Biochemist: A glutamate on one of the target's strands stands out, with the nanobody meeting both its backbone and its side chain. The target is a MoaD/ThiS family protein from a Verrucomicrobiota bacterium, and both chains are numbered sequentially, with no antibody scheme.

Target: MTVRLQYFSHLKGLRGPDRVELPEGATVAELLEAVFTAVPPLRNWDRHLLVAVGEAYADRNAVLRANDLVSLMPPVQGG

Starting nanobody: QVQLVESGGGLVQAGGSLRLSCAASGRTFSRYSSGWFRQAPGKEREIVGAITSSGGSTYYADSVRGRVTISRDYAQNTVYLQMNSLKPEDTAVYYCAAAVAILFGDGGLYPNVKYWGQGTQVTVSS

Modelled complex:
């Protein structure tokens, strides 16, 4: 299944992938690990990174679906 | 844990056909995308093609498109690479891979391979 990625604020400058092919049933955590492996500087944001699927924040254990738009955001103004 | 063992490599004449097999150990292999890569002497390893974990989509490198087919047999936990119309340029070590992701961005396709096989030599004579 294919999911799309969007990066906000300071994360745009890292030029990460805009699409990822994942196994069926993959989670947000598995997506992030793949992206961190491909873009090592992004891993420095791991514990502060906010993740949305569509327009809603998502937990790292959330299951992704085909054509989901995953947004990666740094924390702003404390939240 | 997944282990991958390739077989079916060998010497073949140009224009011939060869079928490579990748037998996987481990029940979780079906959860990975799988693919075939090759490395010719003095060159970087390159993707030949990939198949999604569900088997619903395949990808092929332009250099082999129309000449190769990847398939999966879930009952035997095996991935195949059928190669036809072989050329001397296809001479390489062929590796099976299990990938957690395939990433796309800035002009490229970037597989995130977790497990590699040992490789099988394919030699195409003129």
């Amino acid at each position: 299944m294919t999911v799309r990625l969007q990066y906000f604020s300071h994360l745009k400058g890292l030029r990460g992938p805009d699409r990822v092919e994942l196994p069926e049933g993959a989670t947000v955590a598995e997506l992030l690990e793949a992206v961190f492996t491909a873009v090592p500087p992004l891993r420095n944001w791991d514990r502060h990174l906010l993740v949305a699927v569509g327009e809603a924040y998502a937990d790292r254990n959330a299951v992704l679906r085909a054509n989901d738009l995953v947004s990666l955001m740094p924390p702003v103004q404390g939240g | 844990q997944v282990q991958l063992v390739e077989s079916g490599g060998g010497l073949v004449q140009a224009g011939g056909s060869l079928r490579l097999s990748c037998a996987a150990s481990g029940r979780t292999f079906s959860r990975y995308s799988s693919g075939w890569f090759r490395q010719a002497p003095g060159k970087e390893r390159e993707i030949v093609g990939a198949i999604t974990s569900s088997g619903g989509s395949t990808y092929y490198a332009d250099s082999v498109r129309g000449r190769v087919t990847i398939s999966r047999d879930y009952a035997q936990n095996t991935v195949y690479l059928q190669m036809n119309s072989l050329k001397p340029e296809d001479t390489a070590v062929y590796y099976c891979a299990a990938a957690v992701a395939i990433l796309f961005g800035d002009g490229g396709l970037y597989p995130n391979v977790k497990y590699w096989g040992q490789g099988t030599q394919v030699t195409v004579s003129s």

Structural biologist: That glutamate is target E21. Binder I102 and F104, in CDR3, make backbone hydrogen bonds along its strand, L103 rests against target P17, V20, V35 and A38, and R31 and D106 form salt bridges with target E30 and R15. All structures and binding effects here are computed and would need testing at the bench.

Biochemist: Would F104E hurt the binder's grip on the target?

Structural biologist: Yes, predicted binding weakens greatly. F104 lies against target R19 and pairs with the backbone of D18 and R19, while the glutamate variant has no reliable placement. A nearby arginine apparently does not make an acid a substitute for the ring.

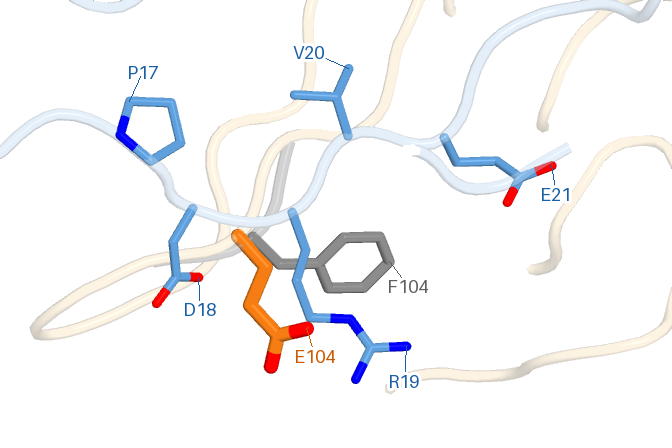
F104E beside target residues P17 through E21, with the old side chain gray, the new one orange and the target's residues blue. Only one of the repeated predictions is pictured each time, with dashes for its possible hydrogen bonds; the text follows the consensus of the predictions, so the two can differ.

Biochemist: Does N112V outperform the parent sequence, our best design so far?

Structural biologist: Yes, it is predicted to, and it becomes the parent. Asparagine only grazes target helix residues A34 and T37, whereas valine settles against them, plausibly because their methyl groups suit a nonpolar partner.

The pose also shifts, with CDR3 slipping by one residue. Binder A101 now pairs with the backbone of target E21, L103 pairs with D18 and R19, and I102 takes over the hydrophobic pocket. Binder R31 and Y32 reach target P23, and S53 hydrogen-bonds to E21.

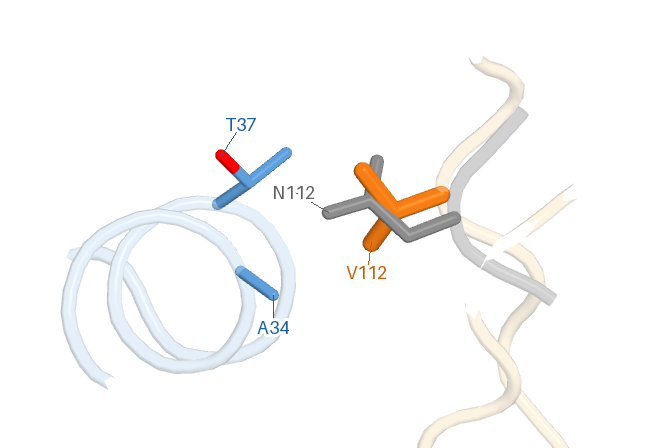
N112V beside target A34 and T37.

Biochemist: Before I order L103Y, does it hurt binding?

Structural biologist: Yes, predicted binding suffers badly. Leucine lies along target R19 while its backbone pairs with the strand, and with tyrosine no credible complex emerges. The larger ring may disturb that pairing.

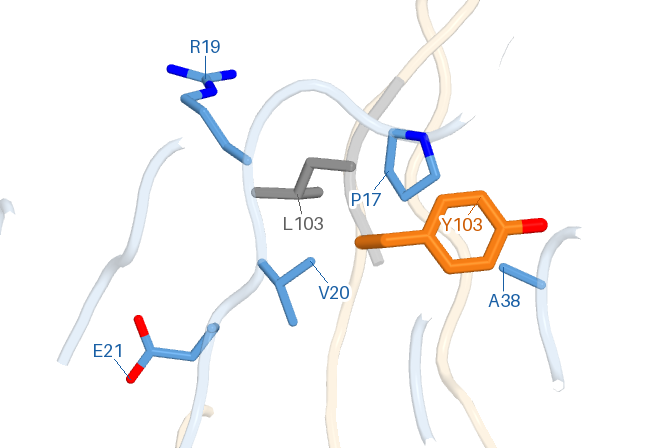
L103Y near target R19, V20 and E21.

Biochemist: Would Y32V, in CDR1, loosen the grip?

Structural biologist: Yes, the model has it much weaker. Valine still touches target P23, but binder R31 loses that proline and A101 no longer nestles against target E21. The tyrosine ring may therefore support its neighbors as well as making its own contact.

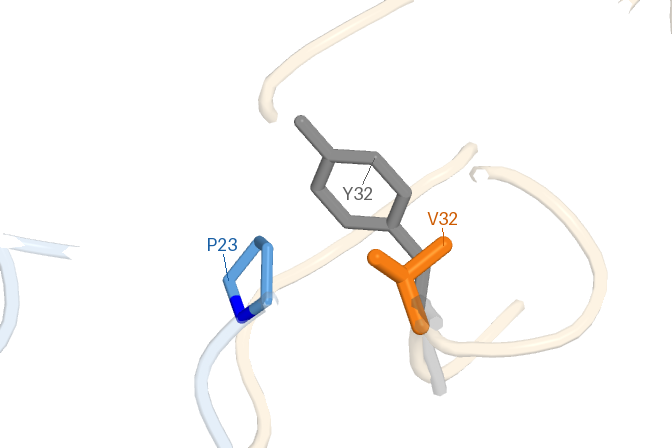
Y32V beside target P23.

Biochemist: Does A101D+G105K+Y110W beat the parent?

Structural biologist: No, it is predicted to fall far short, with no dependable pose. In the parent, A101 pairs with target E21, G105 brushes D18 and Y110 rests on A38. Putting an aspartate beside a glutamate could cause repulsion, but no substitution can be singled out.

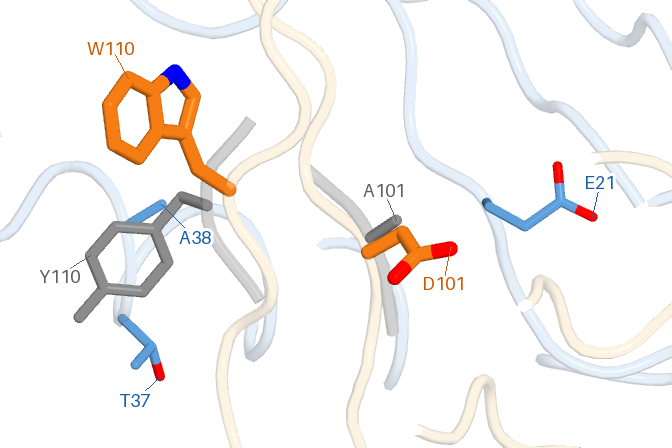
A101D and Y110W near target E21, T37 and A38.

Biochemist: If I order I102V, do I lose binding?

Structural biologist: No, it is predicted to help, and we carry it forward. Isoleucine sits among target P17, V20, A34, V35 and A38, and valine keeps all of those except V35. Losing a contact does not explain a gain, though the shorter side chain may fit more comfortably.

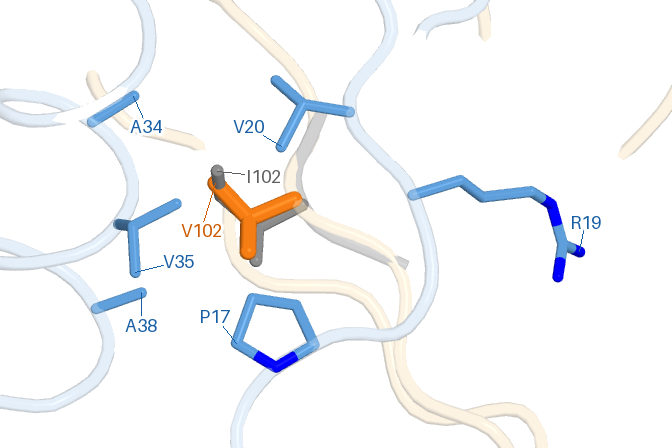
I102V among target P17, V20, A34, V35 and A38.

Biochemist: Would V100I+G105P weaken the hold?

Structural biologist: No, the pair improves predicted binding and joins the parent sequence. Isoleucine keeps valine's contact with target L22 and extends to P23, while proline leans on target D18, which glycine hardly reaches. Added contact or a stiffer loop could each contribute, and this round cannot divide the credit.

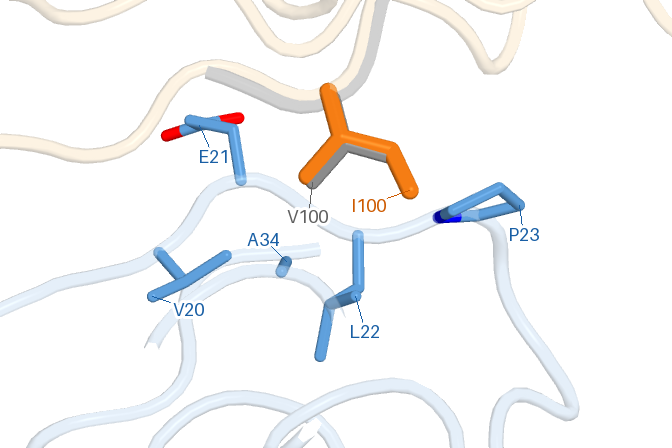
V100I near target E21, L22 and P23.

Biochemist: Does P105E do better than the parent?

Structural biologist: No, they perform alike in the prediction, so proline stays. Its contact with target D18 gives way to a hydrogen bond from the glutamate's backbone. This position seems tolerant, even of an acid near an acid.

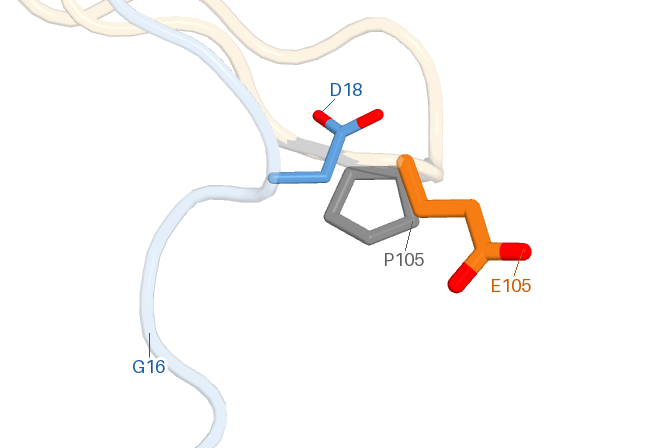
P105E near target G16 and D18.

Biochemist: Before S33F+L103V goes on the order sheet, does it cost anything?

Structural biologist: Yes, a great deal of predicted binding. Valine preserves leucine's contacts with target D18 and R19. Serine skims target E21, but phenylalanine finds no stable partner, and binder T52 and S53 both lose E21. I suspect the ring displaces CDR2, although neither substitution is seen alone.

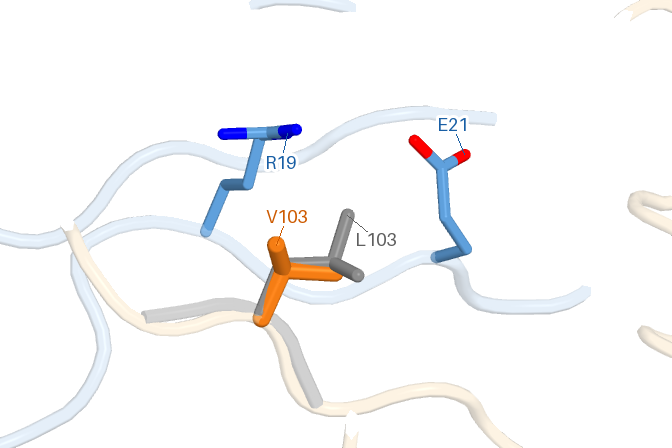
L103V near target R19 and E21.

Biochemist: Would R31T hurt the grip?

Structural biologist: No, binding should hold steady by the model's estimate, and we keep arginine. Threonine retains the contact with target P23 and also touches E24, so a long, positive side chain appears unnecessary here.

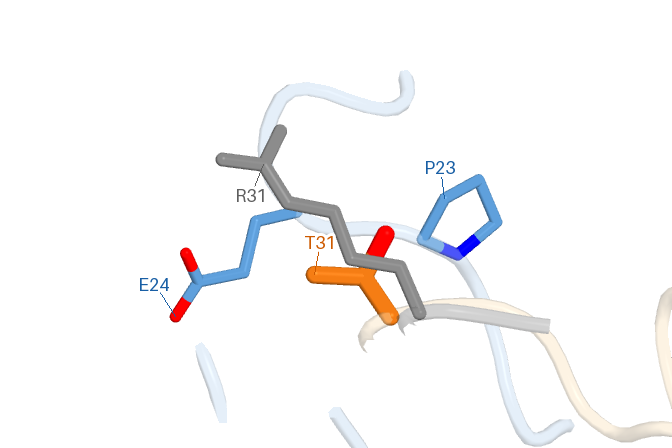
R31T beside target P23 and E24.

Biochemist: Does T52L, in CDR2, outperform the parent?

Structural biologist: Yes, it computes as better and is adopted. Both side chains lie against target E21, but with leucine present, binder S54 gains hydrogen bonds to that glutamate through its side chain and backbone. Leucine may cover the nonpolar stem of E21 while positioning the serine for its polar groups.

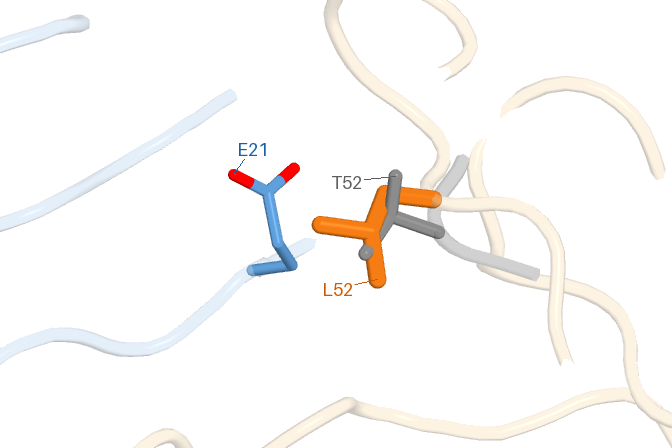
T52L beside target E21.

Biochemist: Would ordering A99I+F104Y+G108S set binding back?

Structural biologist: No, the prediction improves, and all three enter the parent. Positions 99 and 108 make no lasting target contact before or after. Since the pose shift, F104 has faced target G16, P17 and V39; tyrosine keeps G16 and P17 only, and binder A101 loses its packing against E21. The contacts do not account for the gain, and no single substitution can claim it.

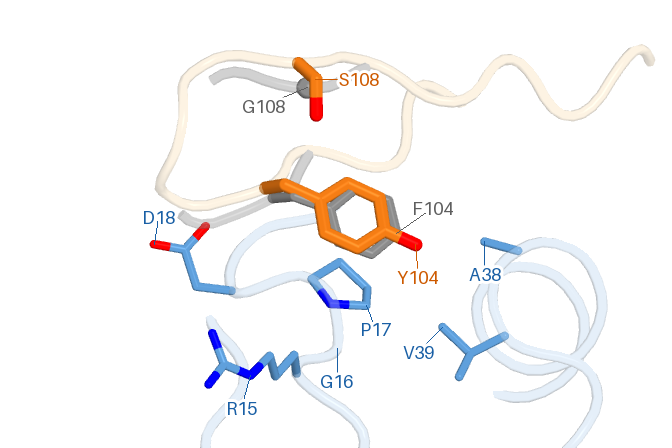
F104Y and G108S near target G16, P17, A38 and V39.

Biochemist: Would R31K weaken the grip?

Structural biologist: No, expected binding is about unchanged, so the parent stands. Arginine now hydrogen-bonds to the backbone of target E24 besides touching P23, and lysine keeps only the proline contact. That hydrogen bond seems to contribute little.

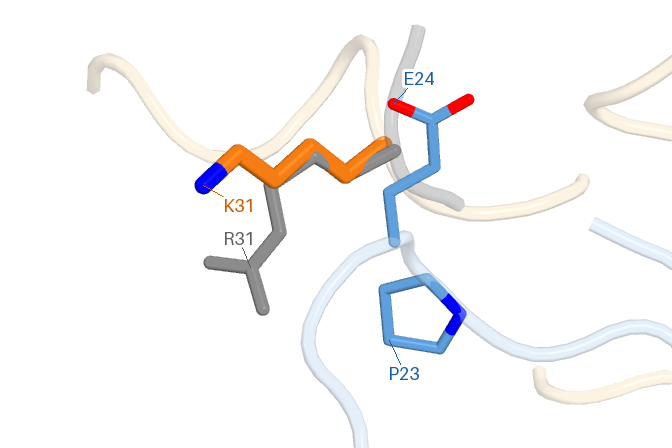
R31K beside target P23 and E24.

Biochemist: Does Y104W+Y110L come out ahead?

Structural biologist: No, it is modelled as level with the parent and is not kept. Tryptophan holds target G16 and P17, adds A38 and hydrogen-bonds to the backbone of R15. Leucine keeps target A38 but gives up tyrosine's contact with T37, and binder V112 loses A34. Gains and losses may cancel.

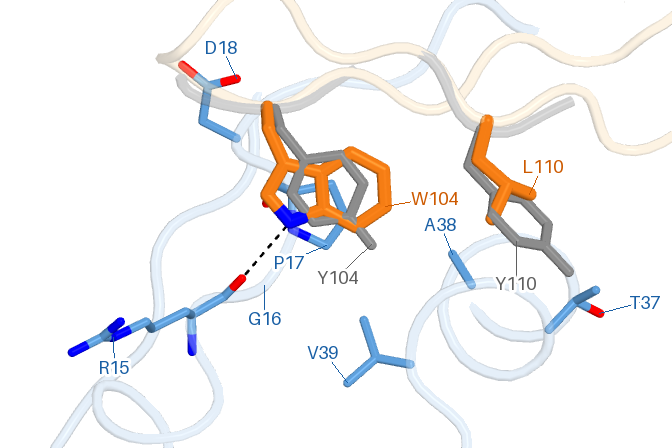
Y104W and Y110L near target R15, G16, P17, T37 and A38.

Biochemist: Before I order R31K+L103P, does binding suffer?

Structural biologist: Yes, severely in the prediction. Lysine again drops the bond to target E24, which is harmless alone, so proline is the likely cause. It still touches target R19, but the backbone bonds to D18 and R19 vanish, as fits a residue with no amide hydrogen to donate. Binder V102 also loses target A34 and A38, and Y104 loses G16.

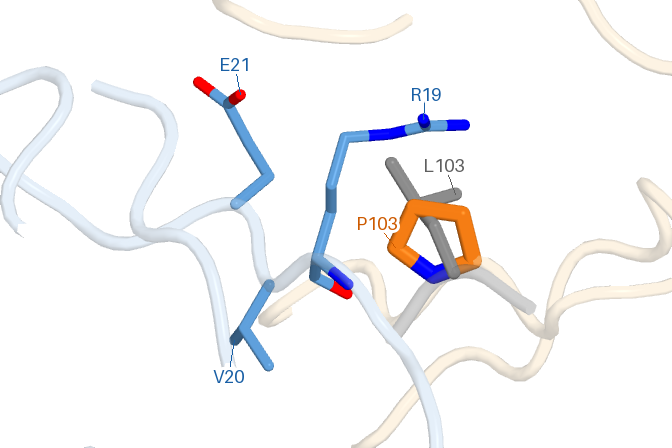
L103P near target R19, V20 and E21.

Biochemist: Would V102W hurt the hold on the target?

Structural biologist: Yes, predicted binding falls sharply. Valine fits among target P17, V20, A34 and A38, while the tryptophan variant cannot be placed with confidence. Together with valine's advantage over isoleucine, this suggests a pocket with little spare room.

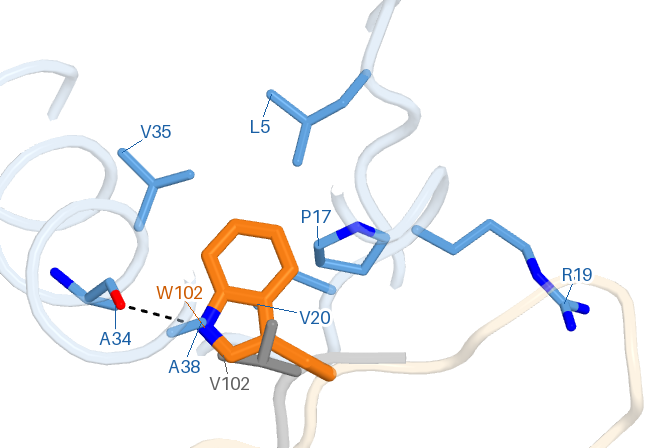
V102W among target P17, V20, A34, V35 and A38.

Biochemist: Does Y104I improve on the parent?

Structural biologist: No, it is predicted to underperform, so tyrosine stays. Isoleucine keeps target P17 but loses G16. A flat ring probably covers this glycine-proline stretch better than a branched side chain does.

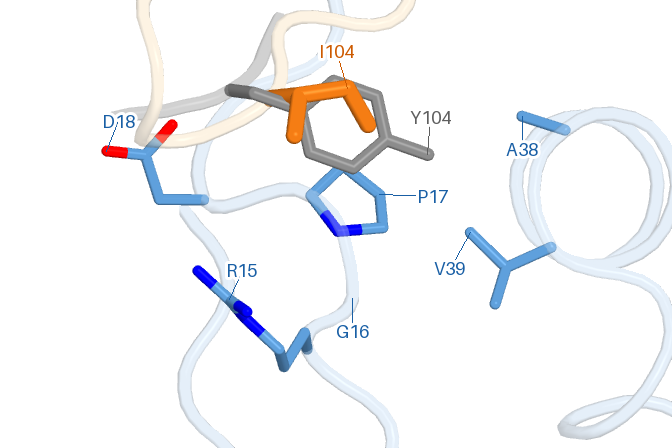
Y104I near target G16 and P17.

Biochemist: Which design is best overall?

Structural biologist: The one carrying T52L+A99I+V100I+I102V+F104Y+G105P+G108S+N112V. It is predicted to bind far better than the start, with a confidently modelled interface.

Final nanobody: QVQLVESGGGLVQAGGSLRLSCAASGRTFSRYSSGWFRQAPGKEREIVGAILSSGGSTYYADSVRGRVTISRDYAQNTVYLQMNSLKPEDTAVYYCAAIIAVLYPDGSLYPVVKYWGQGTQVTVSS

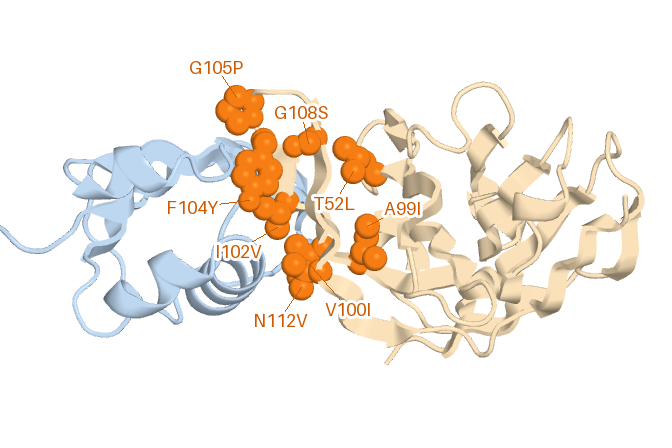
The whole final complex, with the target pale blue, the binder pale orange and side chains that differ from the start shown as orange spheres.

Biochemist: So what does this target want from a binder?

Structural biologist: The predictions favor a CDR3 that pairs backbone to backbone with the target strand, through A101 at target E21 and L103 at D18 and R19. Between them, binder position 102 needs a compact hydrophobic side chain for the pocket between strand and helix. Position 104 prefers an aromatic ring over target G16 and P17, and a valine at 112 suits the helix at A34 and T37, with Y110 alongside.

Around target E21, they favor leucine at binder position 52 with hydrogen-bonding serines at 53 and 54. Binder Y32 and I100 cover target P23, while positions 31 and 105 allow some variety.

They argue against bulk at 102, tyrosine or proline at 103, and trading the ring at 32 or 104 for a branched side chain. An acid at 101 and a large residue at 33 also look risky, though each appears only alongside other substitutions.